# Mutating a minibinder against a MalT-like TPR protein

The target is a MalT-like TPR region domain-containing protein from Bryopsida.

Target sequence: MASLQASIEWCKEGNKDHELLLLLVKKQQAISLYDNNEVNSAKAKFEELLELERKEYGGSSVIIAETLKYLGDVHVALKDKTQAAKHYSRALHILRKQLGPIDKTVKQFEQYIKQLNL

Starting minibinder, 64 residues: MSERDLEILARIVRRYRRRAGGSPEDRLEAAVQALREFRREVPEAGENPAELFEAASYIVRAIA

Backbone model:
């Protein structure tokens, strides 16, 4: 509730648009590193991005869940199943809280995690 | 987002994409201006975080 309220208030303040778009550009850059198999660089970028997103949106916004999903993917690529599962579980917890447990996105993410067989 | 809002967004993005400079700073500024124009044409988007994030993501992919 509190982090959703903060996201709504942020969306009403158009003076934060530059910060939102800059964070999305940084996310795109981190994803590009991951897609190019620069996994350790991608990890560092996603960790930096996660801290910036927490500062701007609070700890439970949907935007943070997406970053946590990518950190899970990074740790799968690094063969660190424990850390991958940790990040995925936190992302899933946020999505369930924000969207509801029967939401299509939540169900699709549950299936994504399951097929990874962690 | 509705088909009407998506059509508005696509039109705005096409205009700012053509006007964007080559530098990352110019592209980011064009992206900011595109989002501000979307807010102006679709004022209810400021009340809908999901729609606003969808619009911002579209803008970044297309311009920045």
């Amino acid at each position: 509730m509190a982090s959703l309220q903060a996201s709504i208030e942020w969306c009403k303040e158009g003076n934060k648009d530059h910060e939102l778009l800059l964070l999305l550009v940084k996310k795109q850059q981190a994803i590009s590193l991951y897609d190019n198999n620069e996994v350790n660089s991608a990890k560092a970028k996603f960790e930096e991005l996660l801290e910036l997103e927490r500062k701007e949106y609070g700890g439970s916004s949907v935007i943070i869940a997406e970053t946590l999903k990518y950190l899970g993917d990074v740790h799968v690529a690094l063969k660190d199943k424990t850390q991958a599962a940790k990040h995925y579980s936190r992302a899933l917890h946020i999505l369930r809280k924000q969207l509801g447990p029967i939401d299509k996105t939540v169900k699709q993410f549950e299936q994504y995690i399951k097929q990874l067989n962690l | 987002m509705s088909e009407r809002d998506l059509e508005i967004l696509a039109r705005i993005v096409r205009r700012y994409r053509r006007r964007a400079g080559g530098s990352p700073e110019d592209r980011l500024e064009a992206a900011v201006q595109a989002l501000r124009e979307f807010r102006r044409e679709v004022p209810e988007a400021g009340e809908n975080p999901a729609e606003l994030f969808e619009a911002a993501s579209y803008i970044v992919r297309a311009i920045a």

The site is mostly helical. Binder L28, V32 and L35, on helix 2, cover a target patch formed by D17, H18, L21 and L22, and binder R39 adds a salt bridge. On helix 4, binder P49, L52, F53, A56 and V60 lie along target I8, W10, C11, L20, L21, L24 and V25.

All structures here are predicted, and the binding outcomes are computed from them, not measured. Each mutant is built on and compared with the working design, the best one so far. Mutations always refer to the binder.

## Around target C11 and the adjoining loop

V42L enlarges a binder loop residue that has no lasting contact with the target. With V42L, the binder is expected to bind less tightly. Leucine makes no stable contact either, so the contacts do not explain the loss.

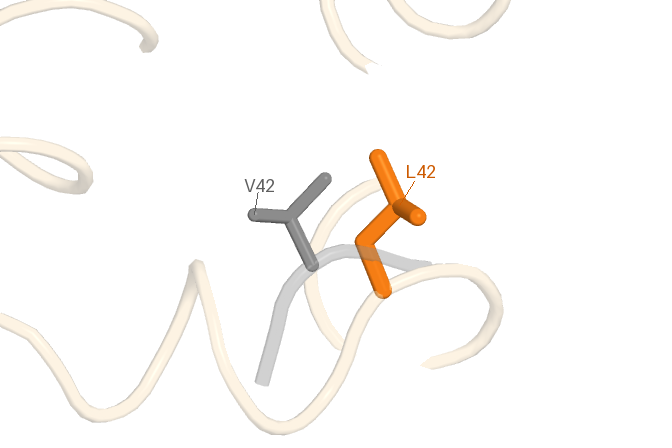
V42L, with the old side chain gray and the new one orange; target residues, blue in close-ups, are too distant to be drawn here. Throughout, dashed lines are the polar contacts of just the one model drawn; a bond that most other predictions lack is treated as absent in the text.

R39N replaces an arginine that forms a salt bridge with target D17 and a hydrogen bond to the backbone of target C11. Predicted binding with R39N worsens sharply. The binder can no longer be placed reliably, probably because asparagine has neither the charge to pair with aspartate nor the reach to meet the backbone.

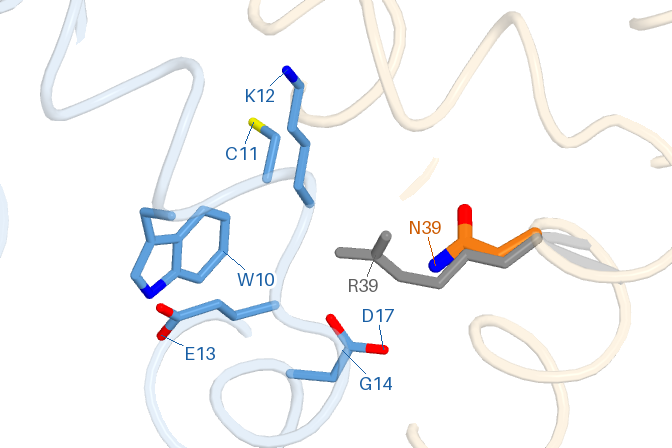
R39N laid onto the earlier design's pose, with target W10 to G14 and D17.

L52A trims a leucine that rests against target C11. The mutant is predicted to be a far looser binder than the working design. No dependable binding mode emerges. Alanine may leave a cavity at the interface or weaken the binder's own helix packing.

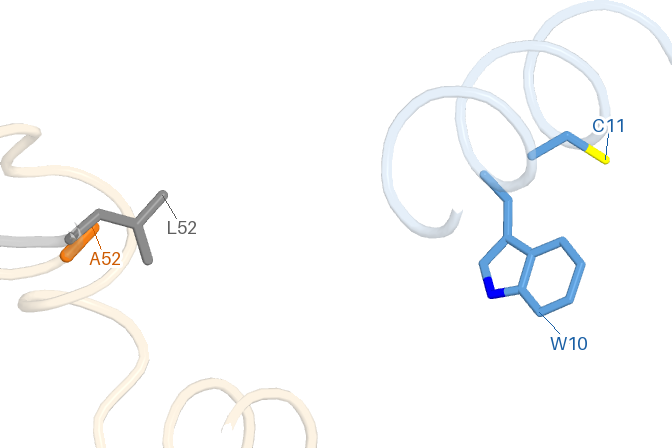
L52A beside target W10 and C11.

P49W puts tryptophan in place of a proline that sits against target I8 and C11. Taken alone, this mutant may well bind less tightly than the working design, according to the prediction. Its position on the target is uncertain, and the indole may be too bulky for the space that proline occupies.

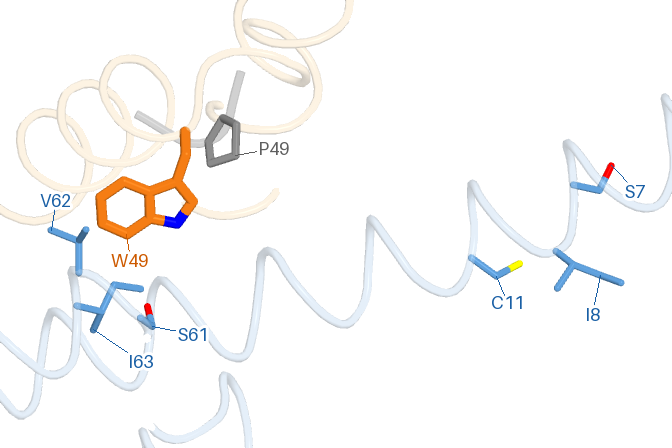
P49W with target I8, C11 and S61 to I63.

E47R reverses the charge of a helix 3 residue that grazes target K12. With E47R, the binder is expected to hold the target less tightly. The arginine finds no steady partner. Binder F53 gains contact with target L24, but binder R39 and L52 both lose their contacts with target C11. Repulsion from the target lysine may shift this end of the interface. The starting sequence remains the working design.

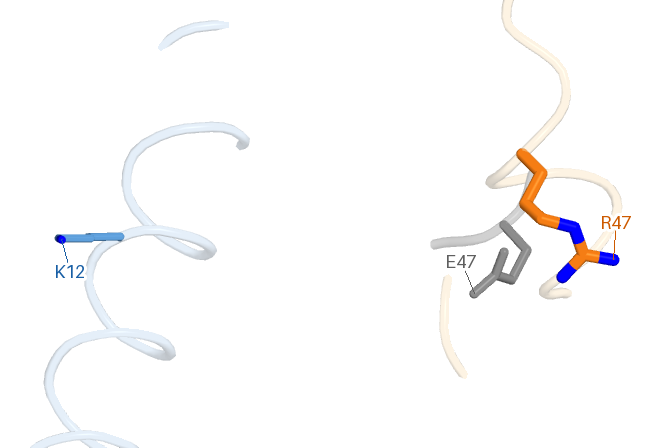
E47R near target K12.

## Helix 2 and the patch at target H18 and L21

L28Y introduces an aromatic ring where leucine nestles among target H18, L21 and L22. Modelled binding with L28Y worsens greatly. The complex has no well-defined arrangement, which suggests that a broad, rigid ring fits this patch poorly.

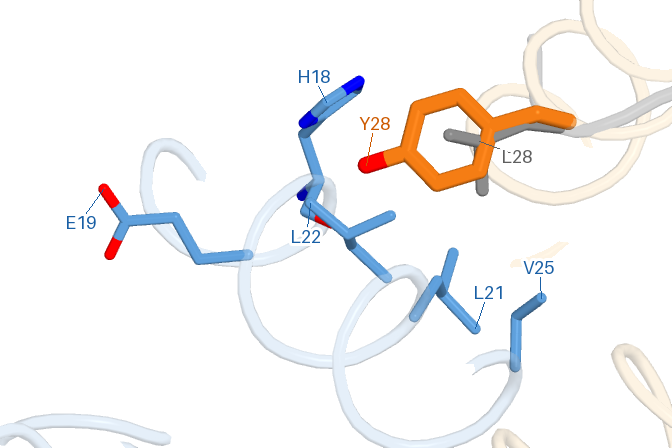
L28Y overlaid on the earlier design's pose, with target H18, L21, L22 and V25.

One helical turn along, V32R replaces a valine that touches target H18 and L21. The mutant is predicted to be a tighter binder than the working design, and V32R is carried forward. Arginine keeps both contacts, plausibly because its hydrocarbon stem can pack while its charged tip stays in water. Elsewhere, binder G46 gains a backbone-to-backbone hydrogen bond with target K12, binder L52 reaches target W10, and binder F53 moves from target L20 to L24. The benefit may come from this wider resettling, since the arginine forms no salt bridge with the target.

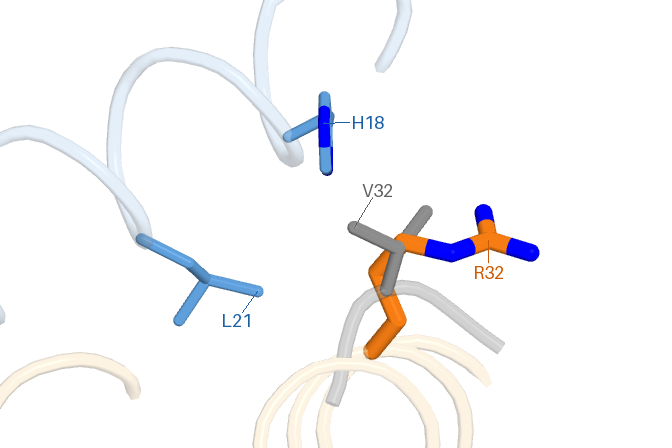
V32R with target H18 and L21.

R32K+L35Y+A45K+A56L changes several neighbourhoods at once. Beforehand, binder R32 touches target H18 and L21, binder L35 meets target D17 and L21, binder A45 brushes target C11, and binder A56 lies on target L20. Taken as a set, these mutations may well make binding much weaker, the modelling suggests. No reliable pose results. Crowding by the larger residues at 35 and 56 is plausible, but no single mutation can be blamed.

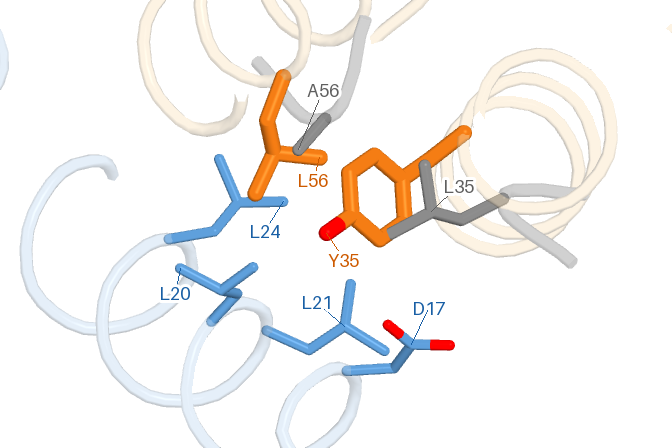
A56L and L35Y with target D17, L20, L21 and L24.

L28W places the largest side chain where leucine contacts target H18, L21 and L22. With L28W, the binder is expected to bind far less tightly. As with tyrosine, its placement becomes uncertain, supporting the inference that this position has little room for rings. The working design still carries only V32R.

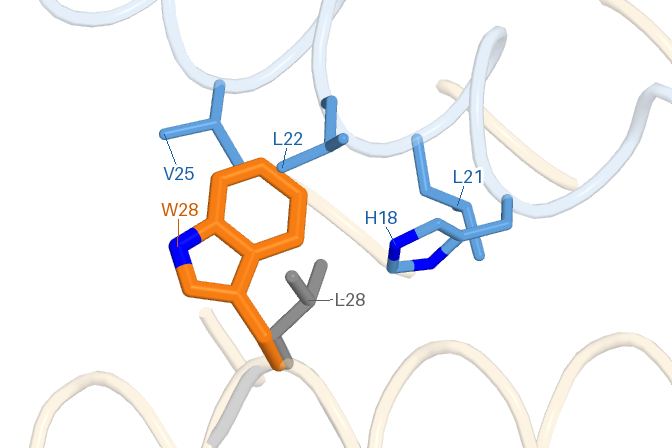
L28W superimposed on the earlier design's pose, with target H18, L21, L22 and V25.

## The start of helix 4 and target V62

A50W replaces an alanine that only skims target V62 and L99. Predicted binding with A50W improves greatly, and it joins V32R in the working design. Tryptophan packs against target V62, L95 and L99. The alanine apparently points toward a hydrophobic surface that it is too short to cover, whereas an indole can shield that surface from water.

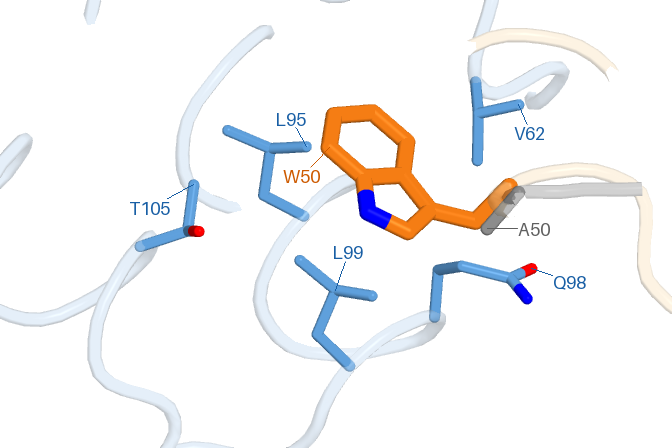
A50W with target V62, L95, Q98, L99 and T105.

Next door, P49E replaces the proline, which now touches target I8, W10 and C11. The mutant is computed to be a looser binder than the working design. Glutamate hydrogen-bonds to target S61 and leans on target V62, while binder R39 gains a salt bridge with target E13 and packing against target E13 and D17. However, the hydrogen bonds from binder R39 and G46 to the target backbone disappear, as does the contact of binder L52 with target W10. The new interactions seem not to repay those they displace.

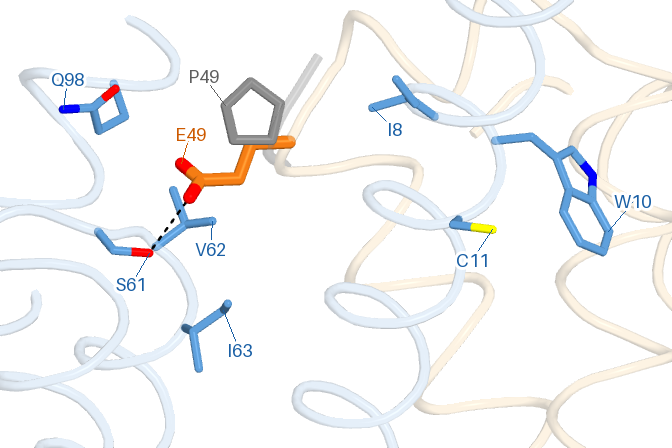
P49E with target I8, W10, C11, S61 and V62.

P49M puts a flexible, nonpolar chain in place of that same proline at target I8, W10 and C11. On its own, P49M may well leave the binder far looser than the working design, by the prediction. Methionine contacts target Y57 instead. Binder R39 again pairs with target E13, and binder L52 gains target L20, but the same backbone hydrogen bonds vanish and binder R32 loses target L21. Aromatic, acidic and flexible nonpolar replacements all fare worse, so proline's compact shape or backbone rigidity probably helps seat this helix. P49 stays.

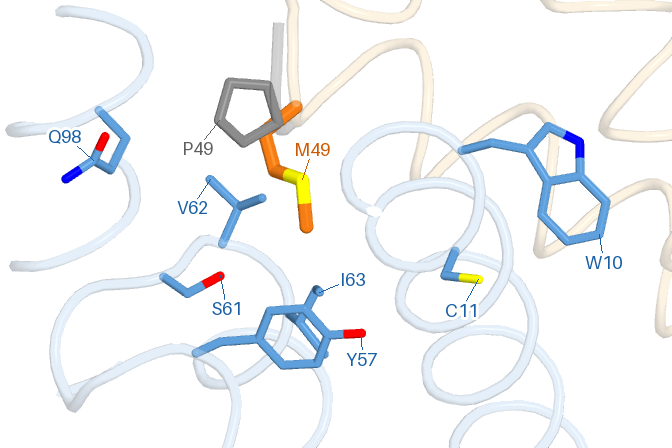
P49M with target W10, C11, Y57 and S61 to I63.

## Across the faces of helices 2 and 4

L28E swaps the leucine against target H18, L21 and L22 for an acid. With L28E, much weaker binding is expected. Glutamate retains only a glancing contact with target L22, and binder P49 loses target I8. A carboxylate is costly to strip of water, which likely makes it a poor partner for these leucines.

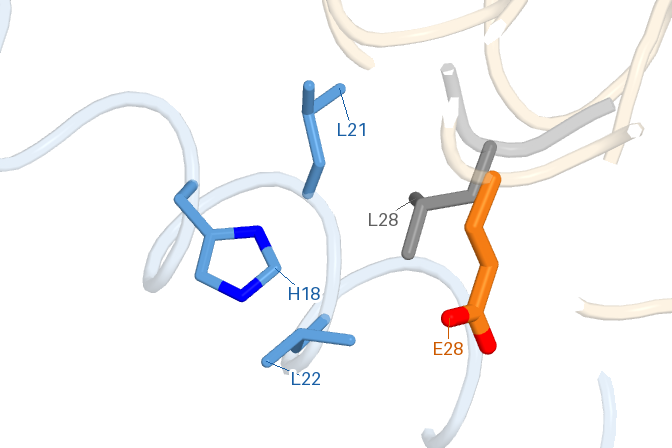
L28E with target H18, L21 and L22.

L35R+R39E+P49L+L52K alters binder L35 on target D17 and L21, binder R39 at target C11 and D17, and binder P49 and L52 around target W10 and C11. Computed binding with this combination worsens severely. The binder finds no trustworthy placement. Glutamate facing target D17 and lysine in a nonpolar spot could both contribute, though the effects cannot be separated.

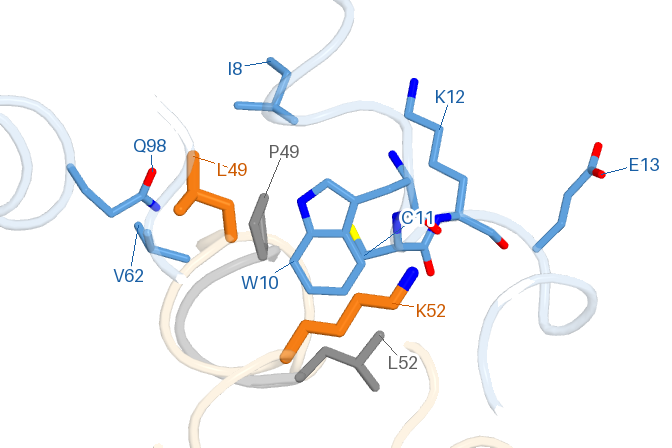
P49L and L52K laid onto the earlier design's pose, with target I8, W10, C11 and V62.

L35N+R39N+P49F+A56W changes the same two helix 2 residues at target D17, the proline against target I8, W10 and C11, and the alanine on target L20. This mutant is predicted to be far looser than the working design, which stays at V32R+A50W. No clear binding mode is found. R39N was already very damaging alone in the starting design, so this result says little about its companions.

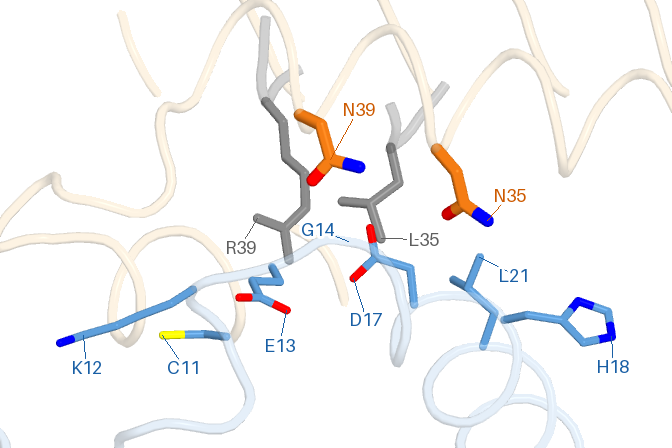
R39N and L35N overlaid on the earlier design's pose, with target C11 to G14, D17, H18 and L21.

L28M+F53L+S57T+A64L replaces binder L28 on target H18, L21 and L22, and binder F53 on target L24, I63 and E66. It also changes binder S57 and A64, which graze target L24 and V25, respectively. Taken together, these mutations may well tighten binding, as modelled, and all are kept.

Binder M28 preserves the leucine's contacts, and binder L53 keeps the phenylalanine's while adding target V62. Binder T57 lightly touches target L24, Q28 and E66, and binder L64 settles onto target V25. Binder P49 gains target V62 and L99, and binder W50 gains target E66, although binder L35 loses target L21 and binder G46 loses its bond to target K12. Better overall nonpolar packing is a plausible cause, but no one mutation can take the credit.

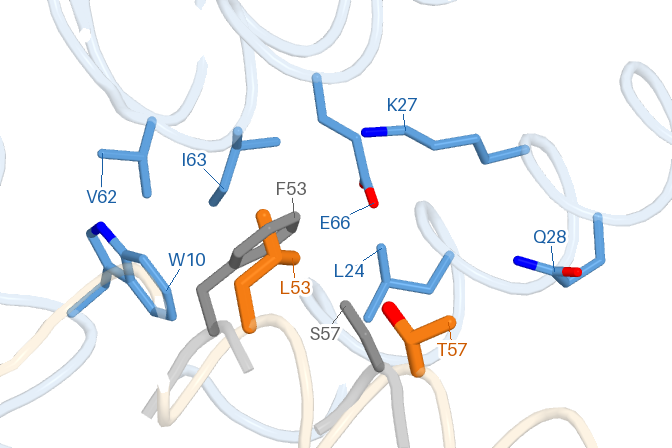
F53L and S57T with target L24, Q28, V62, I63 and E66.

## The whole interface

The best design overall is L28M+V32R+A50W+F53L+S57T+A64L. It is predicted to bind far more tightly than the start, with a confidently modelled interface.

Final sequence: MSERDLEILARIVRRYRRRAGGSPEDRMEAARQALREFRREVPEAGENPWELLEAATYIVRAIL

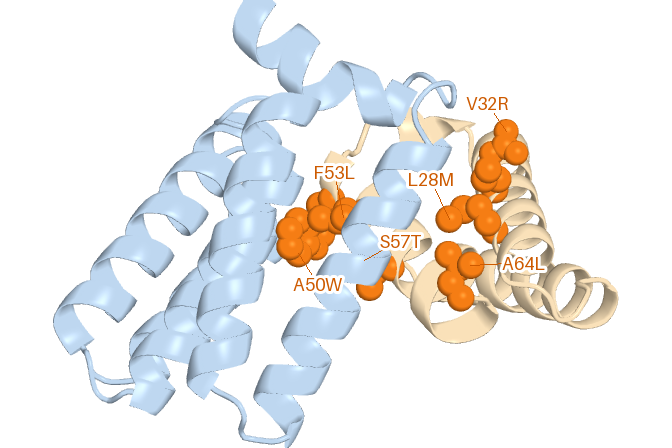
The final complex, with the target pale blue, the binder pale orange and the side chains that differ from the start as orange spheres.

On binder helix 2, the predictions favor a nonpolar, ring-free residue such as leucine or methionine at 28, and arginine over valine at 32, both against target H18 and L21. They also favor keeping binder R39, which in the final design pairs with target D17 and hydrogen-bonds to the backbone of target W10, C11 and E13.

On helix 4, they favor proline at 49 and leucine at 52 beside target C11, and a large hydrophobic side chain, tryptophan, at 50 over target V62, L95 and L99. Aliphatic residues at binder 53, 56, 60 and the terminal 64 continue the packing along target L20, L21, L24 and V25, though their individual contributions are untested. Binder E47 adds a salt bridge with target K12, and binder R61 a hydrogen bond with target Q28.

The predictions disfavor aromatic rings or an acid at binder 28, shortening 39 or 52, replacing the proline at 49 and reversing the charge at 47. Added bulk appears most useful where a small residue faces hydrophobic target surface that it does not yet cover.